Swapping residues in an antibody against an HNH domain-containing protein

The target is an HNH domain-containing protein from a Pseudonocardiales bacterium, and the binder is an antibody Fv with a heavy chain (HC) and a light chain (LC).

Target sequence: MLRDQLDPAAAIRHAETVCLDSGKTNRTPCWICGRPIRYARAAVHRLIGVADGGDPTDPDNLVPAHRSCAPVPNSRRW

Starting antibody, with residues counted straight along each chain as shown: VH: DVQLQESGPGLVKPSQSLSLTCTVTGYSSTSGYDWNWIRQFPGNELEWMGYISDSGSTNYNPSLKSRISITRDTSKNQFFLQLNPVTTEDTATYYCARTHYLRREFDYWGQGTLVTVSA VL: DIKMTQSPSLMSASPGEKVTMTCSASSSINPVYWYQQKPRSSPKPWIYLNSRLASGVPARFSGSGSGTSYSLTISSMEAEDAATYYCQQVYNLISTFGAGTKLEIK

Predicted complex (target, then binder):
Amino acid sequence: MLRDQLDPAAAIRHAETVCLDSGKTNRTPCWICGRPIRYARAAVHRLIGVADGGDPTDPDNLVPAHRSCAPVPNSRRW
Amino acid sequence: DVQLQESGPGLVKPSQSLSLTCTVTGYSSTSGYDWNWIRQFPGNELEWMGYISDSGSTNYNPSLKSRISITRDTSKNQFFLQLNPVTTEDTATYYCARTHYLRREFDYWGQGTLVTVSA
Amino acid sequence: DIKMTQSPSLMSASPGEKVTMTCSASSSINPVYWYQQKPRSSPKPWIYLNSRLASGVPARFSGSGSGTSYSLTISSMEAEDAATYYCQQVYNLISTFGAGTKLEIK
Repeated sequence: MLRDQLDPAAAIRHAETVCLDSGKTNRTPCWICGRPIRYARAAVHRLIGVADGGDPTDPDNLVPAHRSCAPVPNSRRW
Repeated sequence: DVQLQESGPGLVKPSQSLSLTCTVTGYSSTSGYDWNWIRQFPGNELEWMGYISDSGSTNYNPSLKSRISITRDTSKNQFFLQLNPVTTEDTATYYCARTHYLRREFDYWGQGTLVTVSA
Repeated sequence: DIKMTQSPSLMSASPGEKVTMTCSASSSINPVYWYQQKPRSSPKPWIYLNSRLASGVPARFSGSGSGTSYSLTISSMEAEDAATYYCQQVYNLISTFGAGTKLEIK
């Protein structure tokens, strides 16, 4: 049985650590606002949510952001 | 399905203002999208010009920041490009396109409208 | 400021040949998007998040890459694949396109 099947939360934490370590090394800016990140306080966002078929551990689906940046924009009427 | 359609004058004189309209149809509400202008030069190079978000915030290509304005009329499902002043180097096919605020993919494009800047 | 370089700018392939084109960036980027454009048409989403195929894209297409180097591959060229392909990335909320690779059928 794969480790991820036994402890999915650990697999998610590992993927987030890899994302943030890479972002720190490359000085990747916040995906939401474009400003620099203090990586000790950074968060990880998924580009495609699990409800939409996104893989929460896929490195290509994870981006660094400020903890304070909101992931969901205001709804609008058009 | 969502459809985007550009409209506006196809010929503009140098030093004047370029104004285009994008009309969005097939979409009953806006949530989580940015509304972009992209142009394609005669040599086929693509340039992202800027967007206006669902909340009304704008973001512009730094190369155009002194000349570009993007606005919208949510009651008509339209957004607008103004580029002022123009030169012959602004001759291009202008597209409007939609992106998701997180994924940043241009998932729907208009058919494009050619704008020629000529005396 | 991120510079995107696509190579080759122009290539030809016979039916059945494997085709690979590249998109390089001046700094590490992630993710990369690809668009297909045929004459007199607007660009179409083709590959997103480096490797995911857009709806309707044939399975012979694939995308890969990380860091500063990304590629689009066609496992077996077909005539309808003749088009120009553009890569795109986002950095600091600014979208940048590569100059394109024009792919012709021999």

Every structure and every outcome below comes from a computational model; these are plausible predictions that no experiment has checked.

What happens if HC S29 becomes isoleucine (S29I) while LC N92 becomes arginine (N92R)? In the starting antibody, HC S29 only grazes target R76, R77 and W78, and LC N92 packs against target G34. Predicted affinity stays about the same, so neither change is kept. The binder settles a little differently: R92 now lies against target P29, while I29 holds no lasting contact. HC W35 and T74 lose target W78, and HC Y101 loses its hydrogen bond to the backbone of V72. The new contact and the lost ones may roughly cancel.

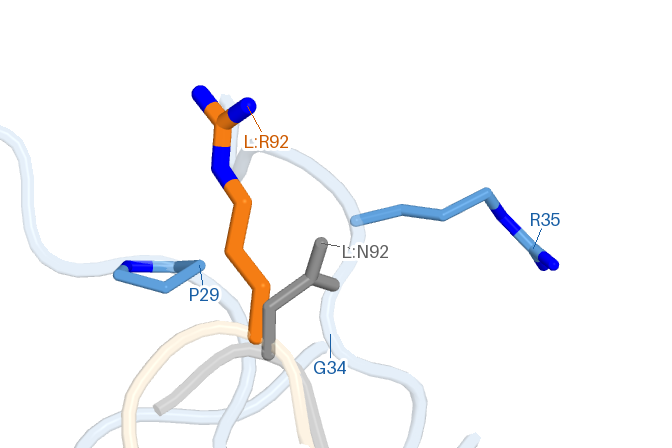
LC N92R, with target residues P29, G34 and R35; the old side chain is gray, the new one orange and the target blue. Only one of the repeated predictions is pictured each time, with dashes for its possible hydrogen bonds; only those that persist from model to model count as bonds in the text.

Now take two leucines. HC L102 uses its backbone to hydrogen-bond target W31 and its side chain to cover L47; LC L49 rests on L47 and I48. What do L102S in the HC and L49W in the LC do together? Predicted affinity falls sharply, and the working design remains the starting antibody. The model finds no binding arrangement it trusts, so new contacts cannot be read. Serine is small and polar where leucine was greasy, which may be part of the cause, but the trial cannot separate it from the bulky tryptophan.

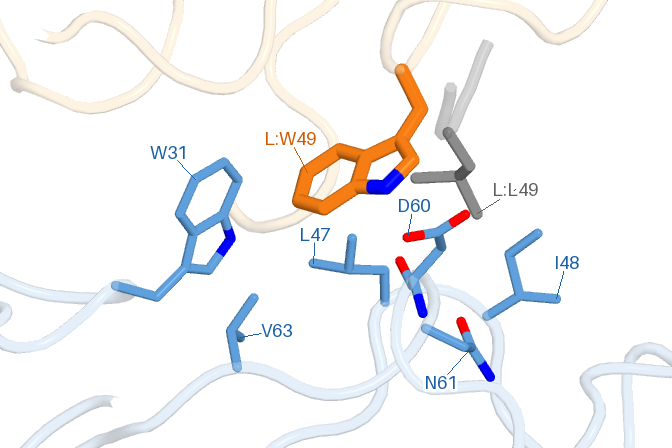
LC L49W, with target residues W31, L47, I48, D60, N61 and V63.

Can a rigid proline stand in for HC R104, which packs on target W31, if LC R52, which lies on I48, becomes lysine at the same time? With R104P and R52K, predicted affinity drops by a large margin, and both changes are dropped. No reliable pose emerges. Proline lacks arginine's long, charged side chain, a likely handicap beside W31, though the lysine's share is unknown here.

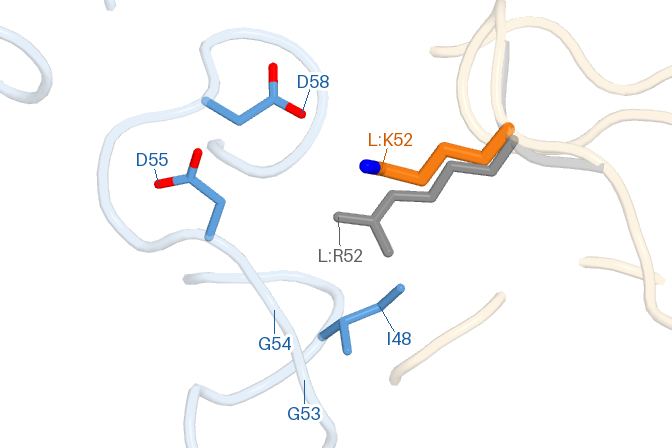
LC R52K laid onto the earlier design's pose, with target residues I48, G53, G54, D55 and D58.

Suppose HC R104 becomes glycine instead (R104G), and LC N50 becomes leucine (N50L). The arginine still starts out against target W31, and the asparagine both packs on and hydrogen-bonds D60. How does the pair fare? Predicted affinity decreases greatly, so the working design is unchanged. The model again offers no dependable pose. Glycine has no side chain to cover W31, and leucine's cannot hydrogen-bond D60; either loss could contribute.

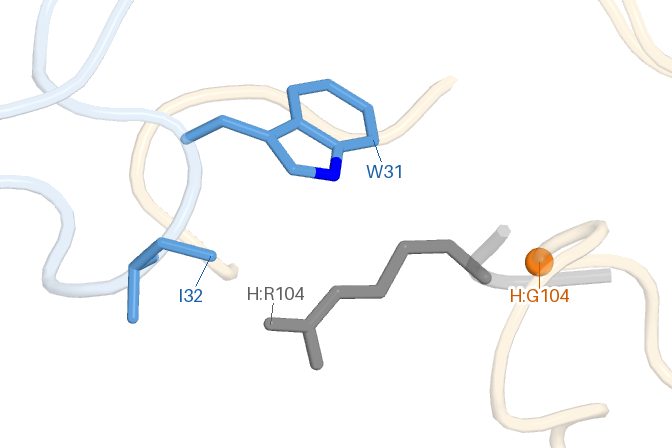
HC R104G laid onto the earlier design's pose, with target residues W31 and I32.

What if S29 in the HC becomes arginine (S29R) and HC Y101 becomes isoleucine (Y101I)? The serine makes only light contact with target R76, R77 and W78. The tyrosine does more, packing on P71, V72 and P73 and hydrogen-bonding the backbone of P71 and V72. Predicted affinity falls, and neither change is carried forward. The new contacts are too uncertain to describe. Isoleucine has neither the ring nor the hydroxyl of tyrosine, a plausible reason, but an added positive charge near two target arginines may also hurt.

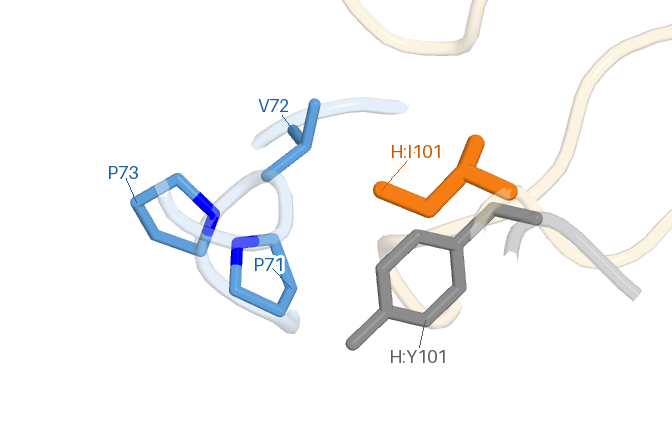
HC Y101I, with target residues P71, V72 and P73.

Next, HC T30 sits at the edge of the interface, brushing target S75, R76 and R77, while LC Y91 packs on P29. Does the antibody tolerate T30I together with Y91N? Predicted affinity falls steeply, and both original residues stay. There is no trustworthy pose to inspect. The old contacts at these two positions are modest, so they do not explain so large a drop.

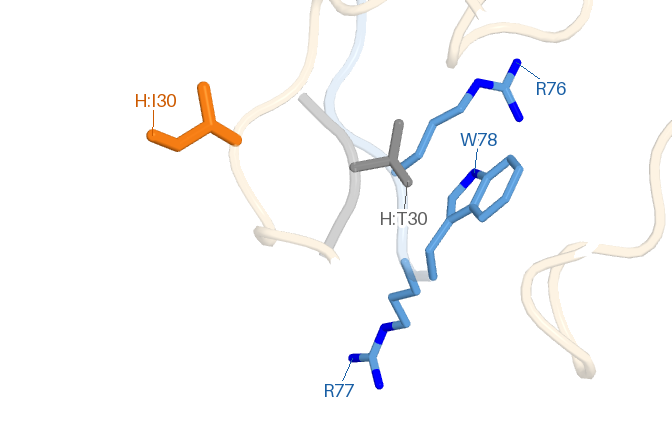
HC T30I laid onto the earlier design's pose, with target residues R76, R77 and W78.

Would glutamine serve at HC 102 (L102Q), with the smaller valine at LC 49 (L49V)? As before, L102 reaches W31 through its backbone and L47 through its side chain, and L49 covers L47 and I48. Predicted affinity decreases by a wide margin, leaving the working design where it was. The modelled complex is too uncertain to give contacts. Glutamine puts a polar group where a greasy one met L47, and valine offers less greasy surface; the two effects are not separated.

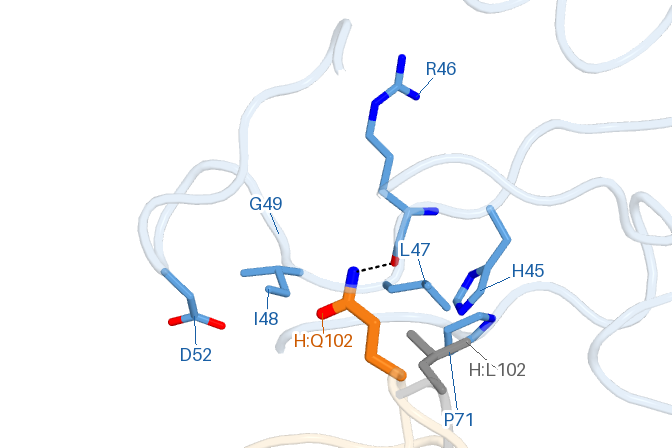
HC L102Q, with target residues H45, R46, L47, I48, G49, D52 and P71.

Consider a trio: HC L102I, LC N50R and LC L93M. The first leucine makes the backbone bond to W31 and packs on L47, N50 hydrogen-bonds D60, and L93 packs on C33. Where does predicted affinity go? It falls, though less severely than in the previous trial, and none of the three is kept. This time the pose is readable. I102 keeps the backbone bond and packs on I32, H45 and L47; R50 forms salt bridges with D58 and D60; M93 touches I32, C33 and G34. LC N92 also gains P29, while HC R103 loses L47. On paper the contacts look richer, so they do not explain the fall.

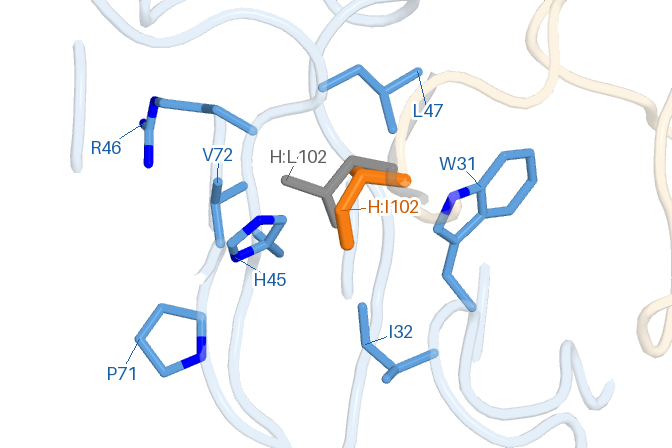
HC L102I, with target residues W31, I32, H45, R46, L47, P71 and V72.

What about histidine at LC 30 (N30H) alongside lysine at LC 52 (R52K)? N30 lightly touches target W31, P59, D60 and L62, and R52 packs on I48. Predicted affinity rises, so both changes enter the working design. H30 packs on D60 and hydrogen-bonds the backbone of L62, while K52 forms a salt bridge with D58. HC W35 and T74 let go of W78. A positive lysine paired with a negative aspartate is a likely source of the gain, though H30 may share the credit. R52K also appeared beside R104P in a large fall, so its partner matters.

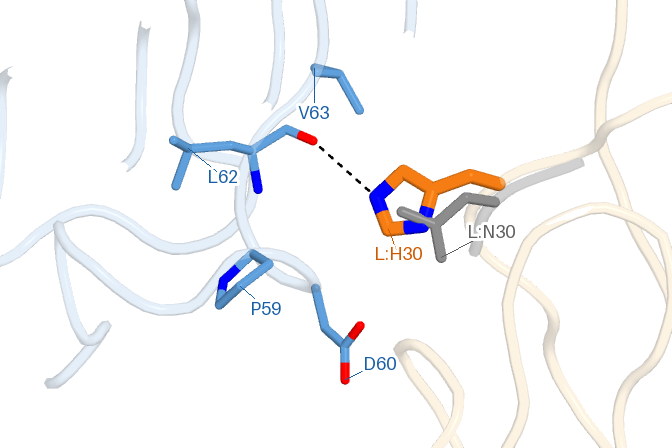
LC N30H, with target residues P59, D60, L62 and V63.

From this new working design, try three HC changes: T30F, D54Y and Y101H. T30 and D54 now have no steady target contact, whereas Y101 still packs on P71, V72 and P73 and hydrogen-bonds the backbone of the first two. Do two added rings make up for altering Y101? Predicted affinity decreases, and all three are set aside. F30 does pack on R76, R77 and W78, and Y54 on P73, but H101 holds nothing steadily. Histidine is smaller and more polar than tyrosine, so the loss at 101 probably outweighs the gains.

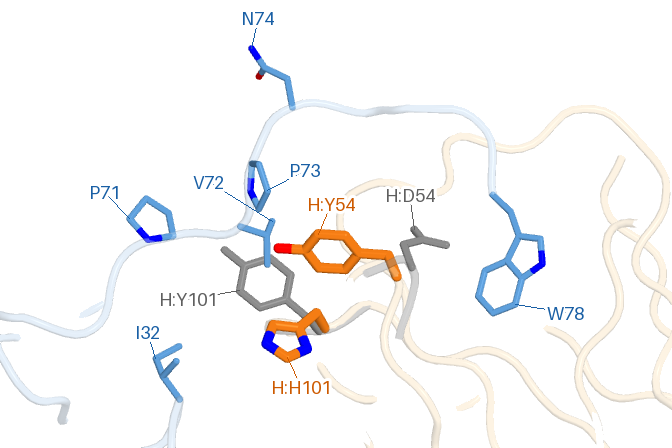
HC Y101H and D54Y, with target residues I32, P71, V72, P73, N74 and W78.

Two neighbors in the first heavy-chain loop, T30 and G32, have no steady contact with the target. Are T30I and G32T therefore harmless? Predicted affinity plunges, and the working design stands. No confident arrangement is found, and since neither old residue held the target, contacts do not explain the result. A residue can matter without touching its partner.

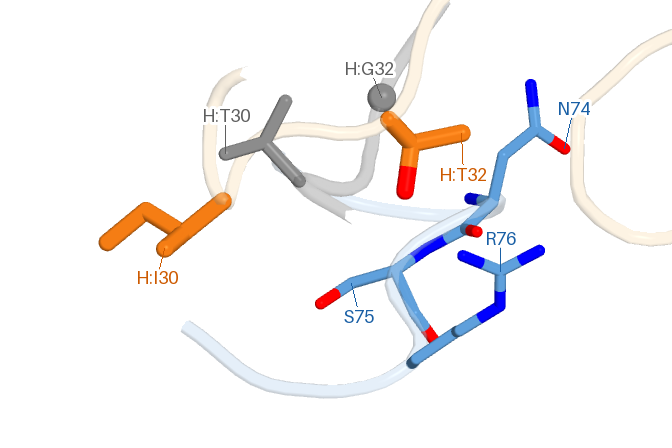
HC T30I and G32T laid onto the earlier design's pose, with target residues N74, S75 and R76.

What follows from HC T99S and LC Y91I? T99 has no steady contact, and Y91 packs on target P29. Predicted affinity increases, and both changes join the working design. Neither S99 nor I91 holds the target, so the P29 contact is simply gone. Elsewhere, HC Y27 and W35 now pack on W78, and HC S55 on N74. Those gains may help, but how the two changes bring them about is not clear from the contacts.

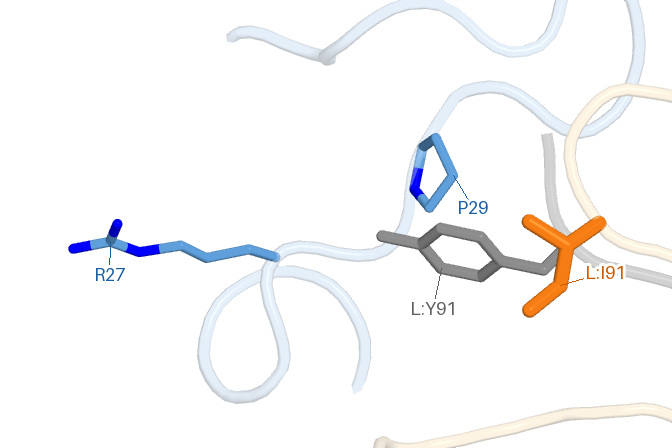
LC Y91I, with target residues R27 and P29.

With those in place, how does the antibody respond to HC D54Y and Y101W? D54 now packs on W78; Y101 packs on P71, V72 and P73 and hydrogen-bonds the backbone of P71. Predicted affinity barely moves, so the working design keeps D54 and Y101. Y54 packs on P73, N74 and R76 and hydrogen-bonds the backbone of N74. W101 covers I32, P71, V72 and P73 without the old hydrogen bond. HC S55 loses N74, and L102 loses P71. Tryptophan, like tyrosine, is a large aromatic residue, which may be why this swap is tolerated.

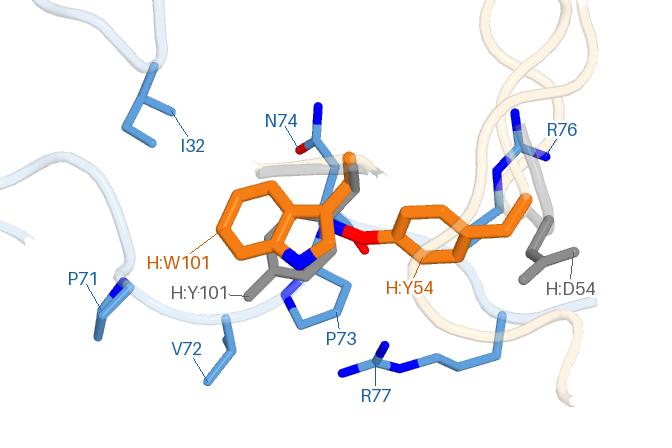
HC Y101W and D54Y, with target residues I32, P71, V72, P73, N74, R76 and R77.

Can three quiet positions matter? HC S29I, HC E105D and LC S95T all replace residues without steady target contact. Predicted affinity rises, and all three are carried forward. The new residues touch nothing steadily either; the differences lie elsewhere. HC S53 now packs on and hydrogen-bonds N74, and D54 hydrogen-bonds the backbone of S75, while Y27 and W35 leave W78 and S31 leaves S75. The added polar contacts may account for the gain, but no single change can be credited.

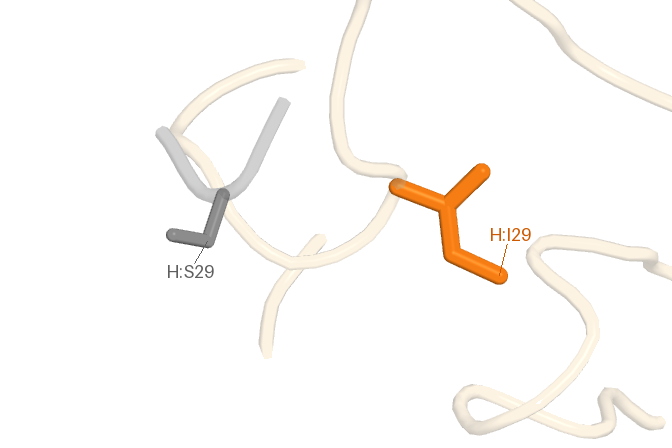
HC S29I, with the old binder laid onto the new pose; no target residue is close enough to be drawn.

Finally, three LC changes: I29V, H30N and I91Y. The last two restore the starting residues. I29 and I91 have no steady contact, while H30 packs on D60 and hydrogen-bonds the backbone of D60 and L62. Does it matter? Predicted affinity is essentially unchanged, and the working design is kept as it was. V29 stays out of contact, N30 only skims W31, P59, D60 and L62, and Y91 regains P29. That regained packing may offset what H30 gave.

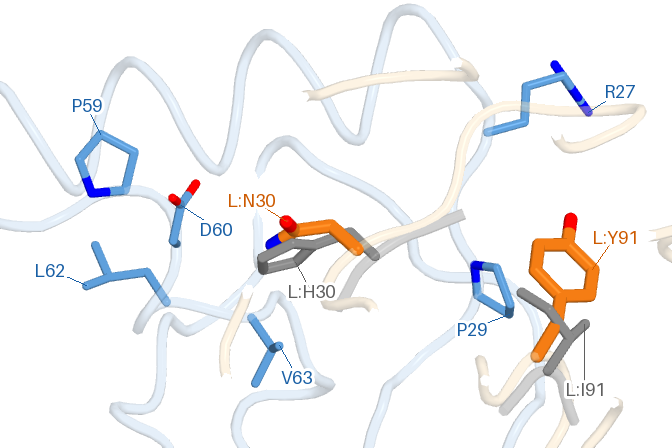
LC H30N and I91Y, with target residues R27, P29, P59, D60, L62 and V63.

The best design overall is therefore the one carrying HC S29I, T99S and E105D with LC N30H, R52K, Y91I and S95T. Its predicted affinity is far higher than that of the starting antibody.

Final antibody: VH: DVQLQESGPGLVKPSQSLSLTCTVTGYSITSGYDWNWIRQFPGNELEWMGYISDSGSTNYNPSLKSRISITRDTSKNQFFLQLNPVTTEDTATYYCARSHYLRRDFDYWGQGTLVTVSA VL: DIKMTQSPSLMSASPGEKVTMTCSASSSIHPVYWYQQKPRSSPKPWIYLNSKLASGVPARFSGSGSGTSYSLTISSMEAEDAATYYCQQVINLITTFGAGTKLEIK

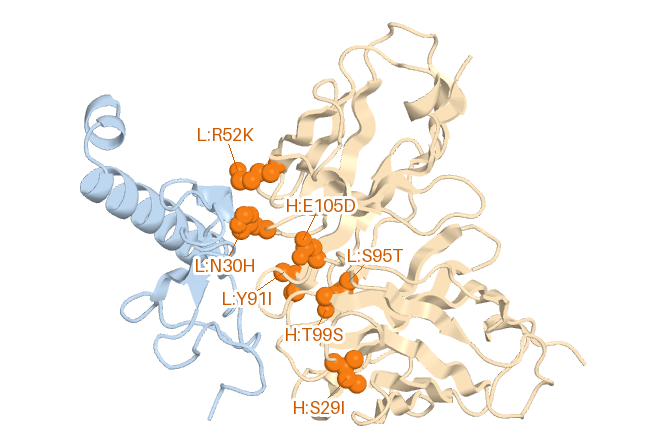
The whole final complex, with the target pale blue, the binder pale orange and the side chains that differ from the start shown as orange spheres.

What does this target want from a binder? The predictions favor a greasy center with polar and charged contacts around it. At the center, HC L102 bonds W31 through its backbone and covers L47 and P71, while LC L49 packs on L47, I48 and N61. Polar replacements at 102 accompany large falls, and even isoleucine comes with a loss, so leucine is the safer choice. Both replacements at LC 49 also coincide with large falls, always beside a change at 102, so its own weight is uncertain.

HC 101 favors a large aromatic residue against V72 and P73: tryptophan is tolerated, while isoleucine and histidine appear in weaker designs. HC 104 favors arginine, which packs on W31 and hydrogen-bonds the backbone of W31 and I32; proline and glycine both accompany steep drops, even though the arginine sits near the like-charged R77.

Around D58 and D60, the light chain does well with lysine at 52 and asparagine at 50. Histidine at 30 adds contacts, but asparagine there does about as well in company with other changes. On the other side, HC S53, D54, S55 and S57 offer small polar groups to N74 and S75. What to avoid, on these predictions, is isoleucine at HC 30, a polar residue at HC 102, or the loss of the arginine at HC 104. Trading a contact away at LC 91 seems affordable, and richer contacts alone do not guarantee higher predicted affinity.